# A three-helix minibinder against a fungal EthD domain protein

The starting design is an 89-residue minibinder that lays its three helices against an EthD domain-containing protein from the Colletotrichum gloeosporioides species complex.

Target sequence: MVFTSMVLACRKDGISHNEFERRYEQHLVLVEELCGNAMPLKHTRYYPQHGGADDQPIVLFGNNKEMKYDVIVTIEFEDEAAWQKFGAILSEPEAAAKIAADEDGFWDRNQMHVFNVGGVKVWERK

Starting binder: GLMLLIQARQELLNTDDRAEKIRILQTAIRKASKALEIVQRKLAEDRRRAAAAGDTSPAAQELDAHGRDAVRYFQNQRRTLQEILRAIQ

Modelled complex:
Amino acid sequence: MVFTSMVLACRKDGISHNEFERRYEQHLVLVEELCGNAMPLKHTRYYPQHGGADDQPIVLFGNNKEMKYDVIVTIEFEDEAAWQKFGAILSEPEAAAKIAADEDGFWDRNQMHVFNVGGVKVWERK
Amino acid sequence: GLMLLIQARQELLNTDDRAEKIRILQTAIRKASKALEIVQRKLAEDRRRAAAAGDTSPAAQELDAHGRDAVRYFQNQRRTLQEILRAIQ
Repeated sequence: MVFTSMVLACRKDGISHNEFERRYEQHLVLVEELCGNAMPLKHTRYYPQHGGADDQPIVLFGNNKEMKYDVIVTIEFEDEAAWQKFGAILSEPEAAAKIAADEDGFWDRNQMHVFNVGGVKVWERK
Repeated sequence: GLMLLIQARQELLNTDDRAEKIRILQTAIRKASKALEIVQRKLAEDRRRAAAAGDTSPAAQELDAHGRDAVRYFQNQRRTLQEILRAIQ
């Protein structure tokens, strides 16, 4: 059974959504260097369209103040054990310090959510 | 980034055994303390280097701010883990 983790993240003040995307994609190179064979089966980044003077996500319905995520991420693993191996590598003190240092330049850790997905149901046109 | 706390919280969901929960939290706290030592040492080193060079540039100031943020970050994770541990003891 595929194990899916989801991350909703916001950029730091003072950078554009394009710079955030560039920095996030570069950050994943560091993650791959640290994790090697423990990397996920699939790592998908959804970058919302942005607009307006404040360079904010374009929200088509709902409260704009409650949706400010600059990226929505799904990370898929073979099973929970694979996710635990990935997390264990990134939780080692030296790795954790490197990851945190890289995030400080672009990532607002005060405005993020992480959760593991309890169920996935898919409809696909045949 | 937040993998120390994220990992610990998921592992706590996977067990009802109080002794195992304590072990999970103690391990996570130890890792957070080690990461904190690493970032504190780097901040101290960066400060010594800047002082020796007389470097007060915006780049040096930004580096110092990032170092302080990293220290606060691991301090906060350790504190959160310690609070969780205290609540189940």

Binder helix 1 runs along the target helix bearing Trp83, Gly87 and Ser91. Helix 2 gathers around target Pro93 and Ala97, while helix 3 covers Ala96, Ala97 and Ala100 and reaches a charged patch formed by the target's Lys12, Asp104 and Arg109.

All structures and binding outcomes here are computed, and none is measured. Each step alters the parent sequence, meaning the best design so far, and only an improvement is carried forward.

## Step 1: Phe74→Gln

Binder Phe74, in helix 3, rests its ring on target Ala96, Ala97 and Ala100. With glutamine in its place, predicted binding is weaker.

Gln74 only grazes Ala96. Binder Lys31 and Ile38 also lose contacts, although Gln7 gains a hydrogen bond to the backbone of target Trp83. An alanine-rich surface probably suits a broad nonpolar ring better than a flexible amide.

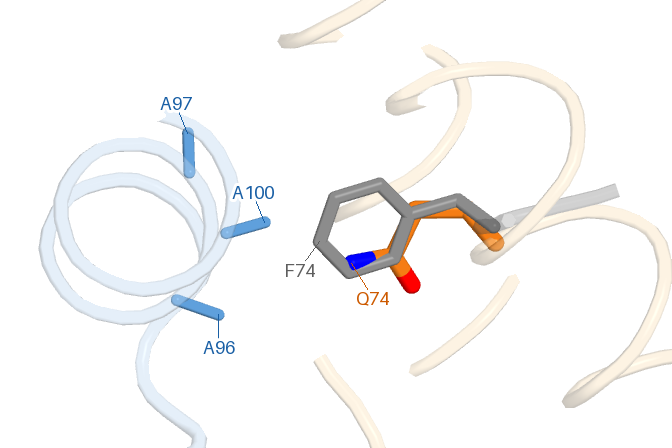
Phe74→Gln, with the old side chain in gray, the new one in orange, and target Ala96, Ala97 and Ala100 in blue. Throughout, dashed lines are the polar contacts of just the one model drawn; the text follows the consensus of the predictions, so the two can differ.

## Step 2: Gln10→Asn

In binder helix 1, Gln10 leans on target Trp83 and hydrogen-bonds to Asn116. Shortening it to asparagine leaves computed binding about the same, so glutamine stays.

Asn10 still touches Trp83 but bonds to target Glu80 instead, and binder Gln7 slips off Trp83. Trading one hydrogen-bond partner for another may roughly balance out.

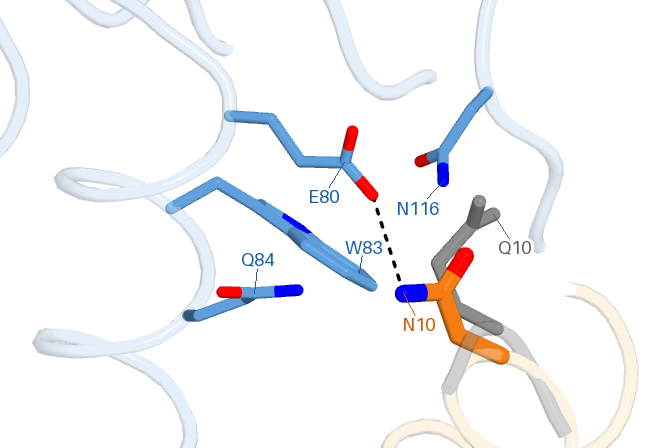
Gln10→Asn beside target Glu80, Trp83, Gln84 and Asn116.

## Step 3: Ile38→Leu

Ile38 of binder helix 2 sits against target Pro93, Glu94 and Ala97. Computed binding goes down when its isomer leucine takes over.

Leu38 meets the same residues, so the contacts do not explain the loss. Isoleucine branches closer to the backbone, and that shape may fit more snugly.

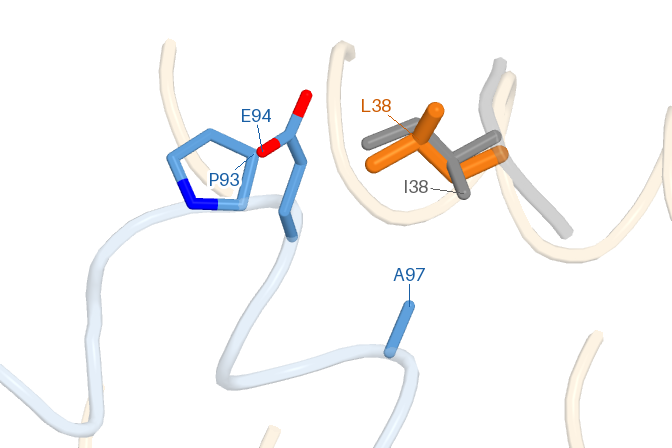
Ile38→Leu with target Pro93, Glu94 and Ala97.

## Step 4: Leu4→Asn and Lys31→Leu

Binder Leu4 in helix 1 and Lys31 in helix 2 both touch target Ser91. The lysine also contacts Pro93 and forms a salt bridge with Glu92. With asparagine at 4 and leucine at 31, predicted binding is far weaker.

The variant cannot be placed reliably on the target. Losing a nonpolar side chain at 4 or a positive charge at 31 could each matter, but this step cannot separate them.

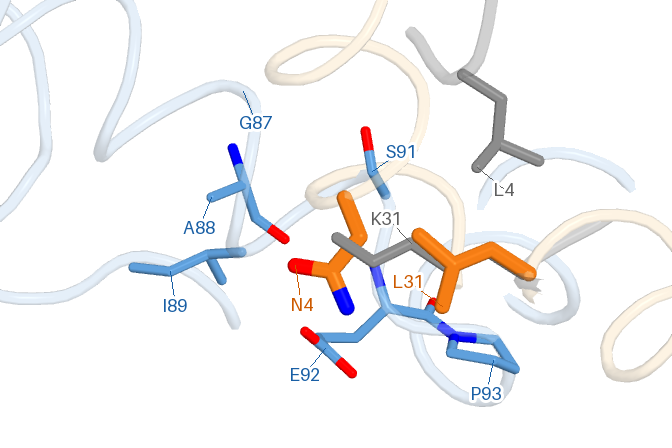
Leu4→Asn and Lys31→Leu laid onto the parent's pose, near target Ser91, Glu92 and Pro93.

## Step 5: Ala70→Asn

Ala70, in binder helix 3, has no consistent contact with the target. Replacing it with asparagine makes predicted binding far stronger, and Asn70 enters the parent sequence.

The new amide hydrogen-bonds to target Arg109, and nearby binder Tyr73 gains a hydrogen bond to target Glu103. Arginine is a good hydrogen-bond donor, and asparagine offers an accepting oxygen that alanine lacks, which likely accounts for much of the gain.

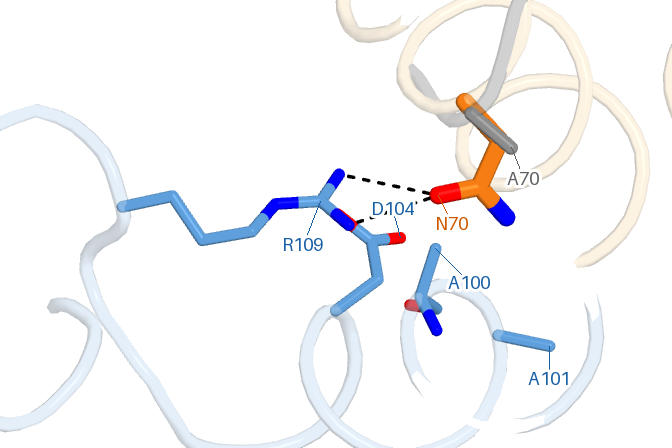
Ala70→Asn among target Ala100, Ala101, Asp104 and Arg109.

## Step 6: Phe74→Leu

This replacement puts a smaller nonpolar side chain where binder Phe74 covers target Ala96, Ala97 and Ala100. Computed binding goes down sharply.

Leu74 holds no lasting contact, and the bond from binder Tyr73 to target Glu103 disappears. New contacts from binder Gly1 and Asn70 do not compensate. Being hydrophobic is apparently not enough here, perhaps because leucine lacks the ring's reach.

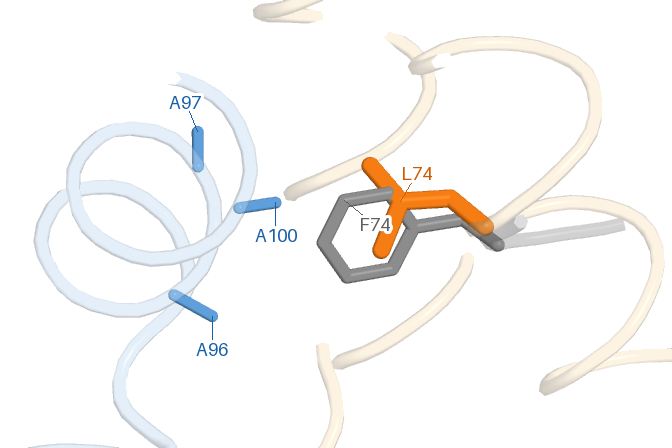
Phe74→Leu opposite target Ala96, Ala97 and Ala100.

## Step 7: Asn70→Glu and Phe74→Tyr

Binder Asn70, the partner of target Arg109, becomes glutamate, while Phe74, on the alanine patch, becomes tyrosine. Predicted binding is much weaker.

No trustworthy bound arrangement emerges. Glutamate might pair with Arg109 but could be repelled by target Asp104, and tyrosine may bury a hydroxyl without a partner. Either replacement, or both, could be responsible.

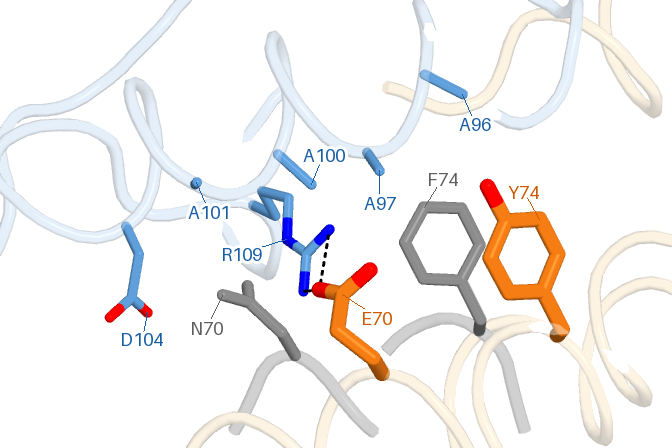
Asn70→Glu and Phe74→Tyr with target Ala96, Ala97, Ala100, Asp104 and Arg109.

## Step 8: Lys34→Arg and Val39→Ala

In binder helix 2, Lys34 lies against target Pro93 and Val39 against Ala97. Changing them to arginine and alanine, respectively, sends computed binding down.

Arg34 keeps the proline contact, whereas Ala39 no longer reliably reaches the target. The loss of valine's methyl groups is the more visible explanation, though neither replacement is tested alone.

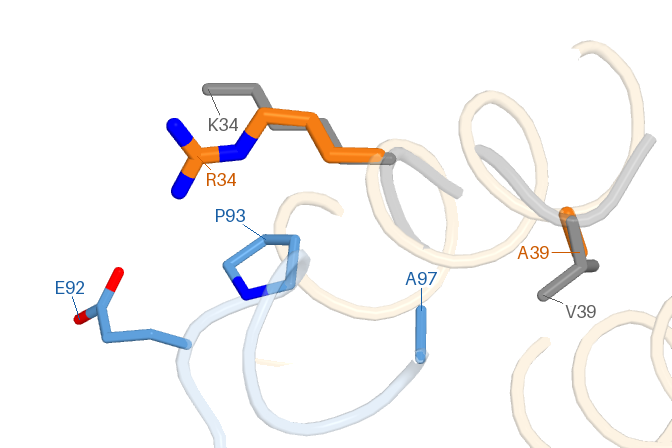
Lys34→Arg and Val39→Ala near target Glu92, Pro93 and Ala97.

## Step 9: Leu4→Glu and Val39→Arg

Binder Leu4 touches target Ser91, and binder Val39 touches Ala97. With glutamate and arginine in their respective places, predicted binding is far weaker.

The modelled complex is too uncertain for contacts to be read. Charged groups are costly to strip of water, which may disfavor them at these close-fitting positions, but the share of each is unknown.

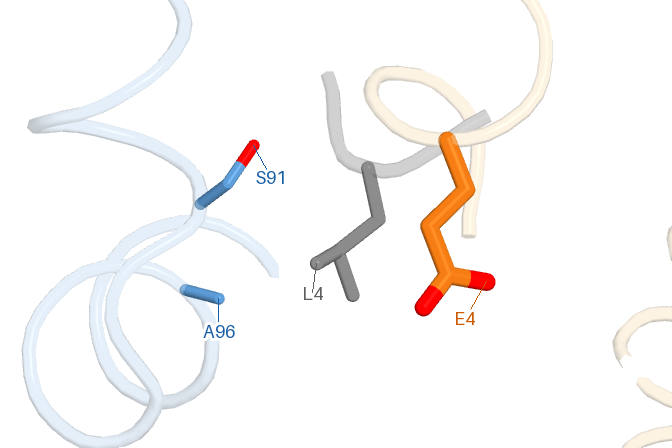
Leu4→Glu, with target Ser91 and Ala96 drawn.

## Step 10: Ile38→Asn

Asparagine now replaces binder Ile38 where it meets target Pro93, Glu94 and Ala97. Computed binding drops steeply.

Asn38 merely brushes those residues. Taken with the milder loss for leucine, this suggests that the site rewards both nonpolar bulk and isoleucine's particular shape.

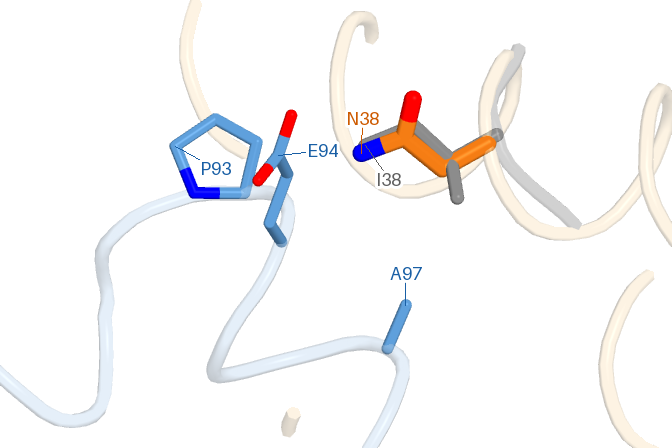
Ile38→Asn facing target Pro93, Glu94 and Ala97.

## Step 11: Gln7→His

Gln7 of binder helix 1 lies over target Trp83 and Gly87. Histidine leaves predicted binding essentially unchanged and is not kept.

His7 retains those contacts, adds target Gln84 and Ala88, and hydrogen-bonds to the Gln84 backbone. Binder Gln10 also gains a bond to target Glu80. The contacts do not explain the flat result, a reminder that touching more of the target need not help.

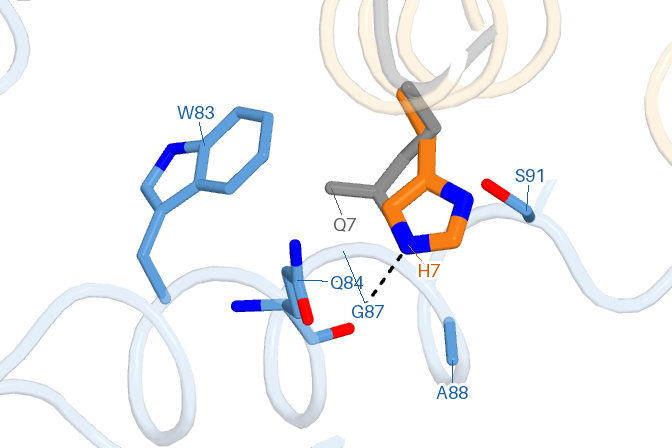
Gln7→His alongside target Trp83, Gln84, Gly87 and Ala88.

## Step 12: Asp69→Arg

Asp69, in binder helix 3, sits near the like charge of target Asp104, and its starting salt bridge to target Lys12 is absent in the current parent. On reversing the charge with arginine, computed binding goes up, and Arg69 is carried forward.

Arg69 forms a salt bridge with Asp104, and binder His66 gains contact with target Ala101. Turning repulsion into attraction at Asp104 seems to outweigh bringing a positive charge close to Lys12.

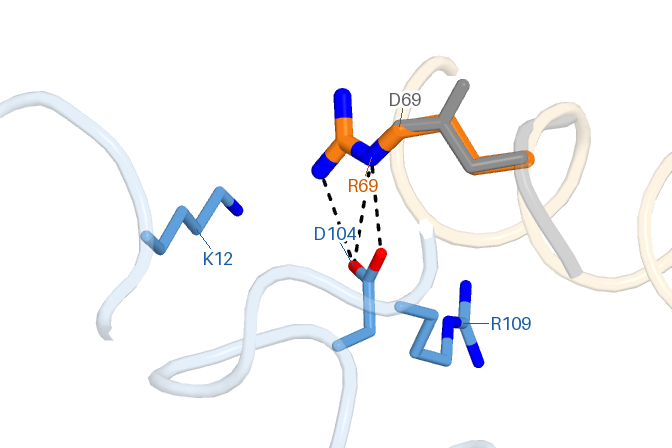
Asp69→Arg with target Lys12, Asp104 and Arg109.

## Step 13: Phe74→Glu

Here glutamate takes the place of binder Phe74 over target Ala96, Ala97 and Ala100. The variant's predicted binding is much weaker.

Glu74 makes only glancing contact with Ala100, and binder Val39 comes away from Ala97. Alanine side chains offer a carboxylate no partner, and as with glutamine and leucine, the lost ring coverage is probably costly.

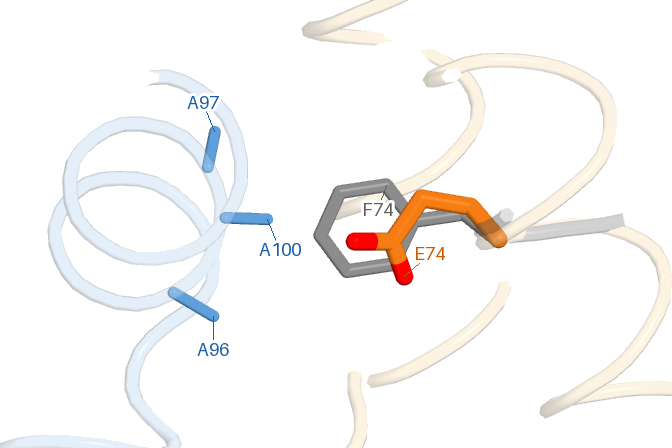
Phe74→Glu across from target Ala96, Ala97 and Ala100.

## Step 14: Leu4→Ile and Tyr73→Leu

Binder Leu4, against target Ser91, becomes isoleucine. Tyr73 in helix 3, against target Ala100 and Arg109, becomes leucine. Predicted binding is stronger, and both replacements join the parent sequence.

Ile4 still meets Ser91, while Leu73 keeps only Arg109. Elsewhere, binder Lys31 regains contact with Ser91 and Arg69 settles against target Asp104. The pair may let neighboring side chains seat better, but neither can be credited alone.

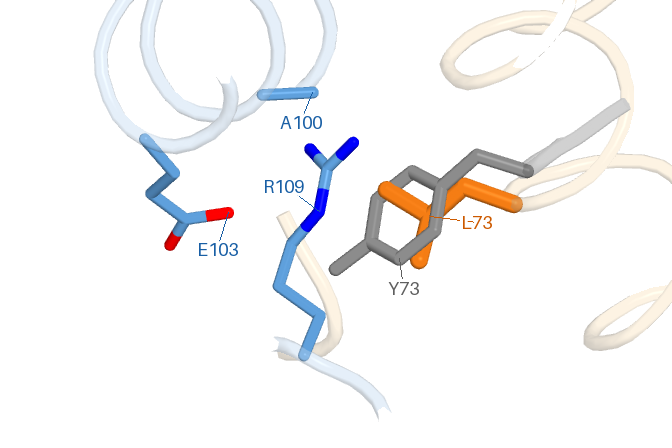
Tyr73→Leu next to target Ala100, Glu103 and Arg109.

## Step 15: Leu2→Met

Leu2, in the binder's opening loop, contacts Met112 on a target strand. Computed binding holds about level with methionine, so leucine remains.

Met2 only skims Met112. Since loosening this contact makes little difference, it may contribute little.

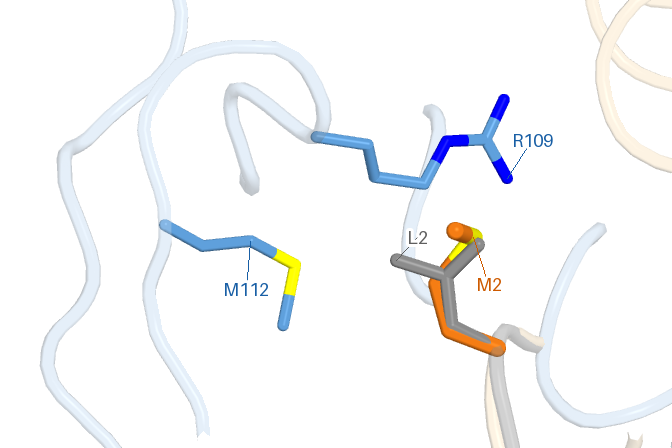
Leu2→Met near target Arg109 and Met112.

## Step 16: Ile4→Leu and Ala35→Leu

Binder Ile4, on target Ser91, reverts to leucine, and Ala35 in helix 2, on target Pro93, grows to leucine. Together they make predicted binding weaker.

Leu4 keeps Ser91, and Leu35 extends from Pro93 to Ala96 and Ala97. Other contacts shift: binder Met3 trades its backbone hydrogen bond to Ser91 for packing, Lys31 leaves Ser91 for a salt bridge with Glu92, and Leu2 loses Met112. Extra bulk at 35 may nudge the binder out of its seat, though the reversion could also contribute.

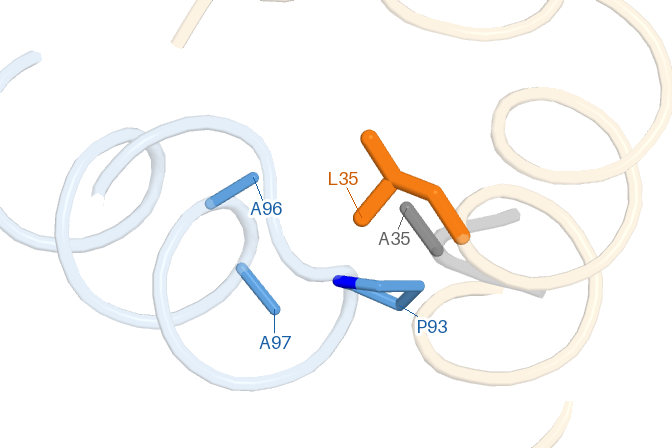
Ala35→Leu with target Pro93, Ala96 and Ala97.

## Step 17: Asn70→Gln

Binder Asn70 hydrogen-bonds to target Arg109, and glutamine lengthens it by one carbon. There is no appreciable change in computed binding, and the parent sequence stands.

Gln70 preserves the bond and adds contact with target Ala100, but binder Ile38 and Val39 lose Ala97, and Arg69 fits less closely against Asp104. Either amide appears to serve Arg109, with the other changes perhaps cancelling.

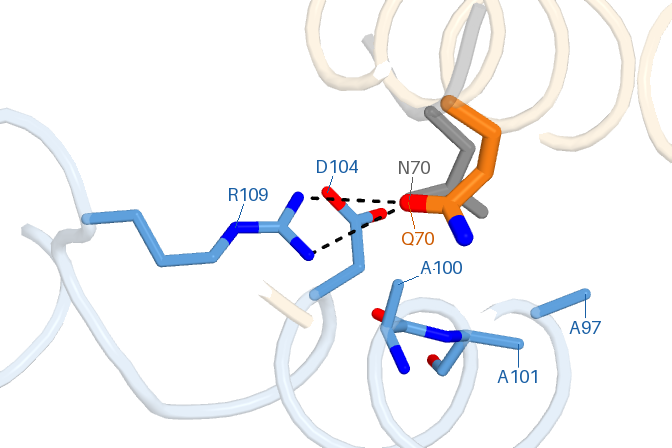
Asn70→Gln amid target Ala97, Ala100, Asp104 and Arg109.

## The resulting design

The best design comes from step 14 and carries Leu4→Ile, Asp69→Arg, Ala70→Asn and Tyr73→Leu. Its predicted binding is far stronger than the starting design's, and its interface is modelled with confidence.

Final binder: GLMILIQARQELLNTDDRAEKIRILQTAIRKASKALEIVQRKLAEDRRRAAAAGDTSPAAQELDAHGRRNVRLFQNQRRTLQEILRAIQ

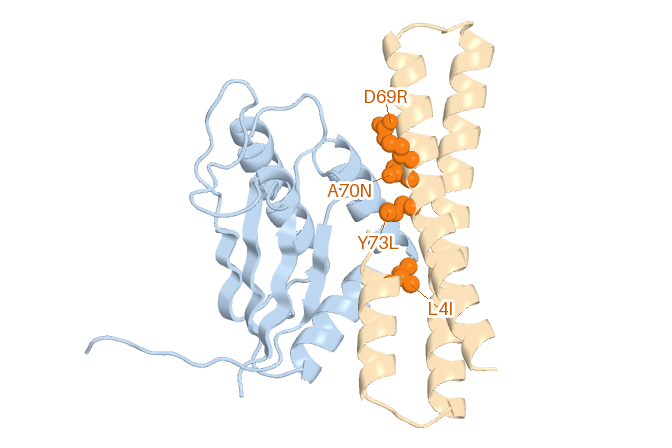
The whole final complex, with the target in pale blue, the binder in pale orange, and side chains that differ from the start as orange spheres.

## What this target wants from a binder

The predictions favor well-fitted nonpolar side chains over the target stretch from Pro93 to Ala100. Binder Phe74 and Ile38 appear to carry this part of the interface, since even leucine weakens predicted binding at either. Keeping Ala35 small and Val39 nonpolar also looks sensible, though that evidence comes from paired replacements.

At the charged patch, the predictions favor an amide at binder position 70 to hydrogen-bond with target Arg109, and arginine at 69 to pair with target Asp104. Binder Ile4 and Leu73 are favored as a pair, while positions 2, 7 and 10 each tolerate the one alternative tried.

The clearest things to avoid are smaller or polar side chains at binder position 74 and a short polar one at 38. Every pair that puts a polar or charged residue at position 4 also greatly weakens predicted binding, as does combining Glu70 with Tyr74.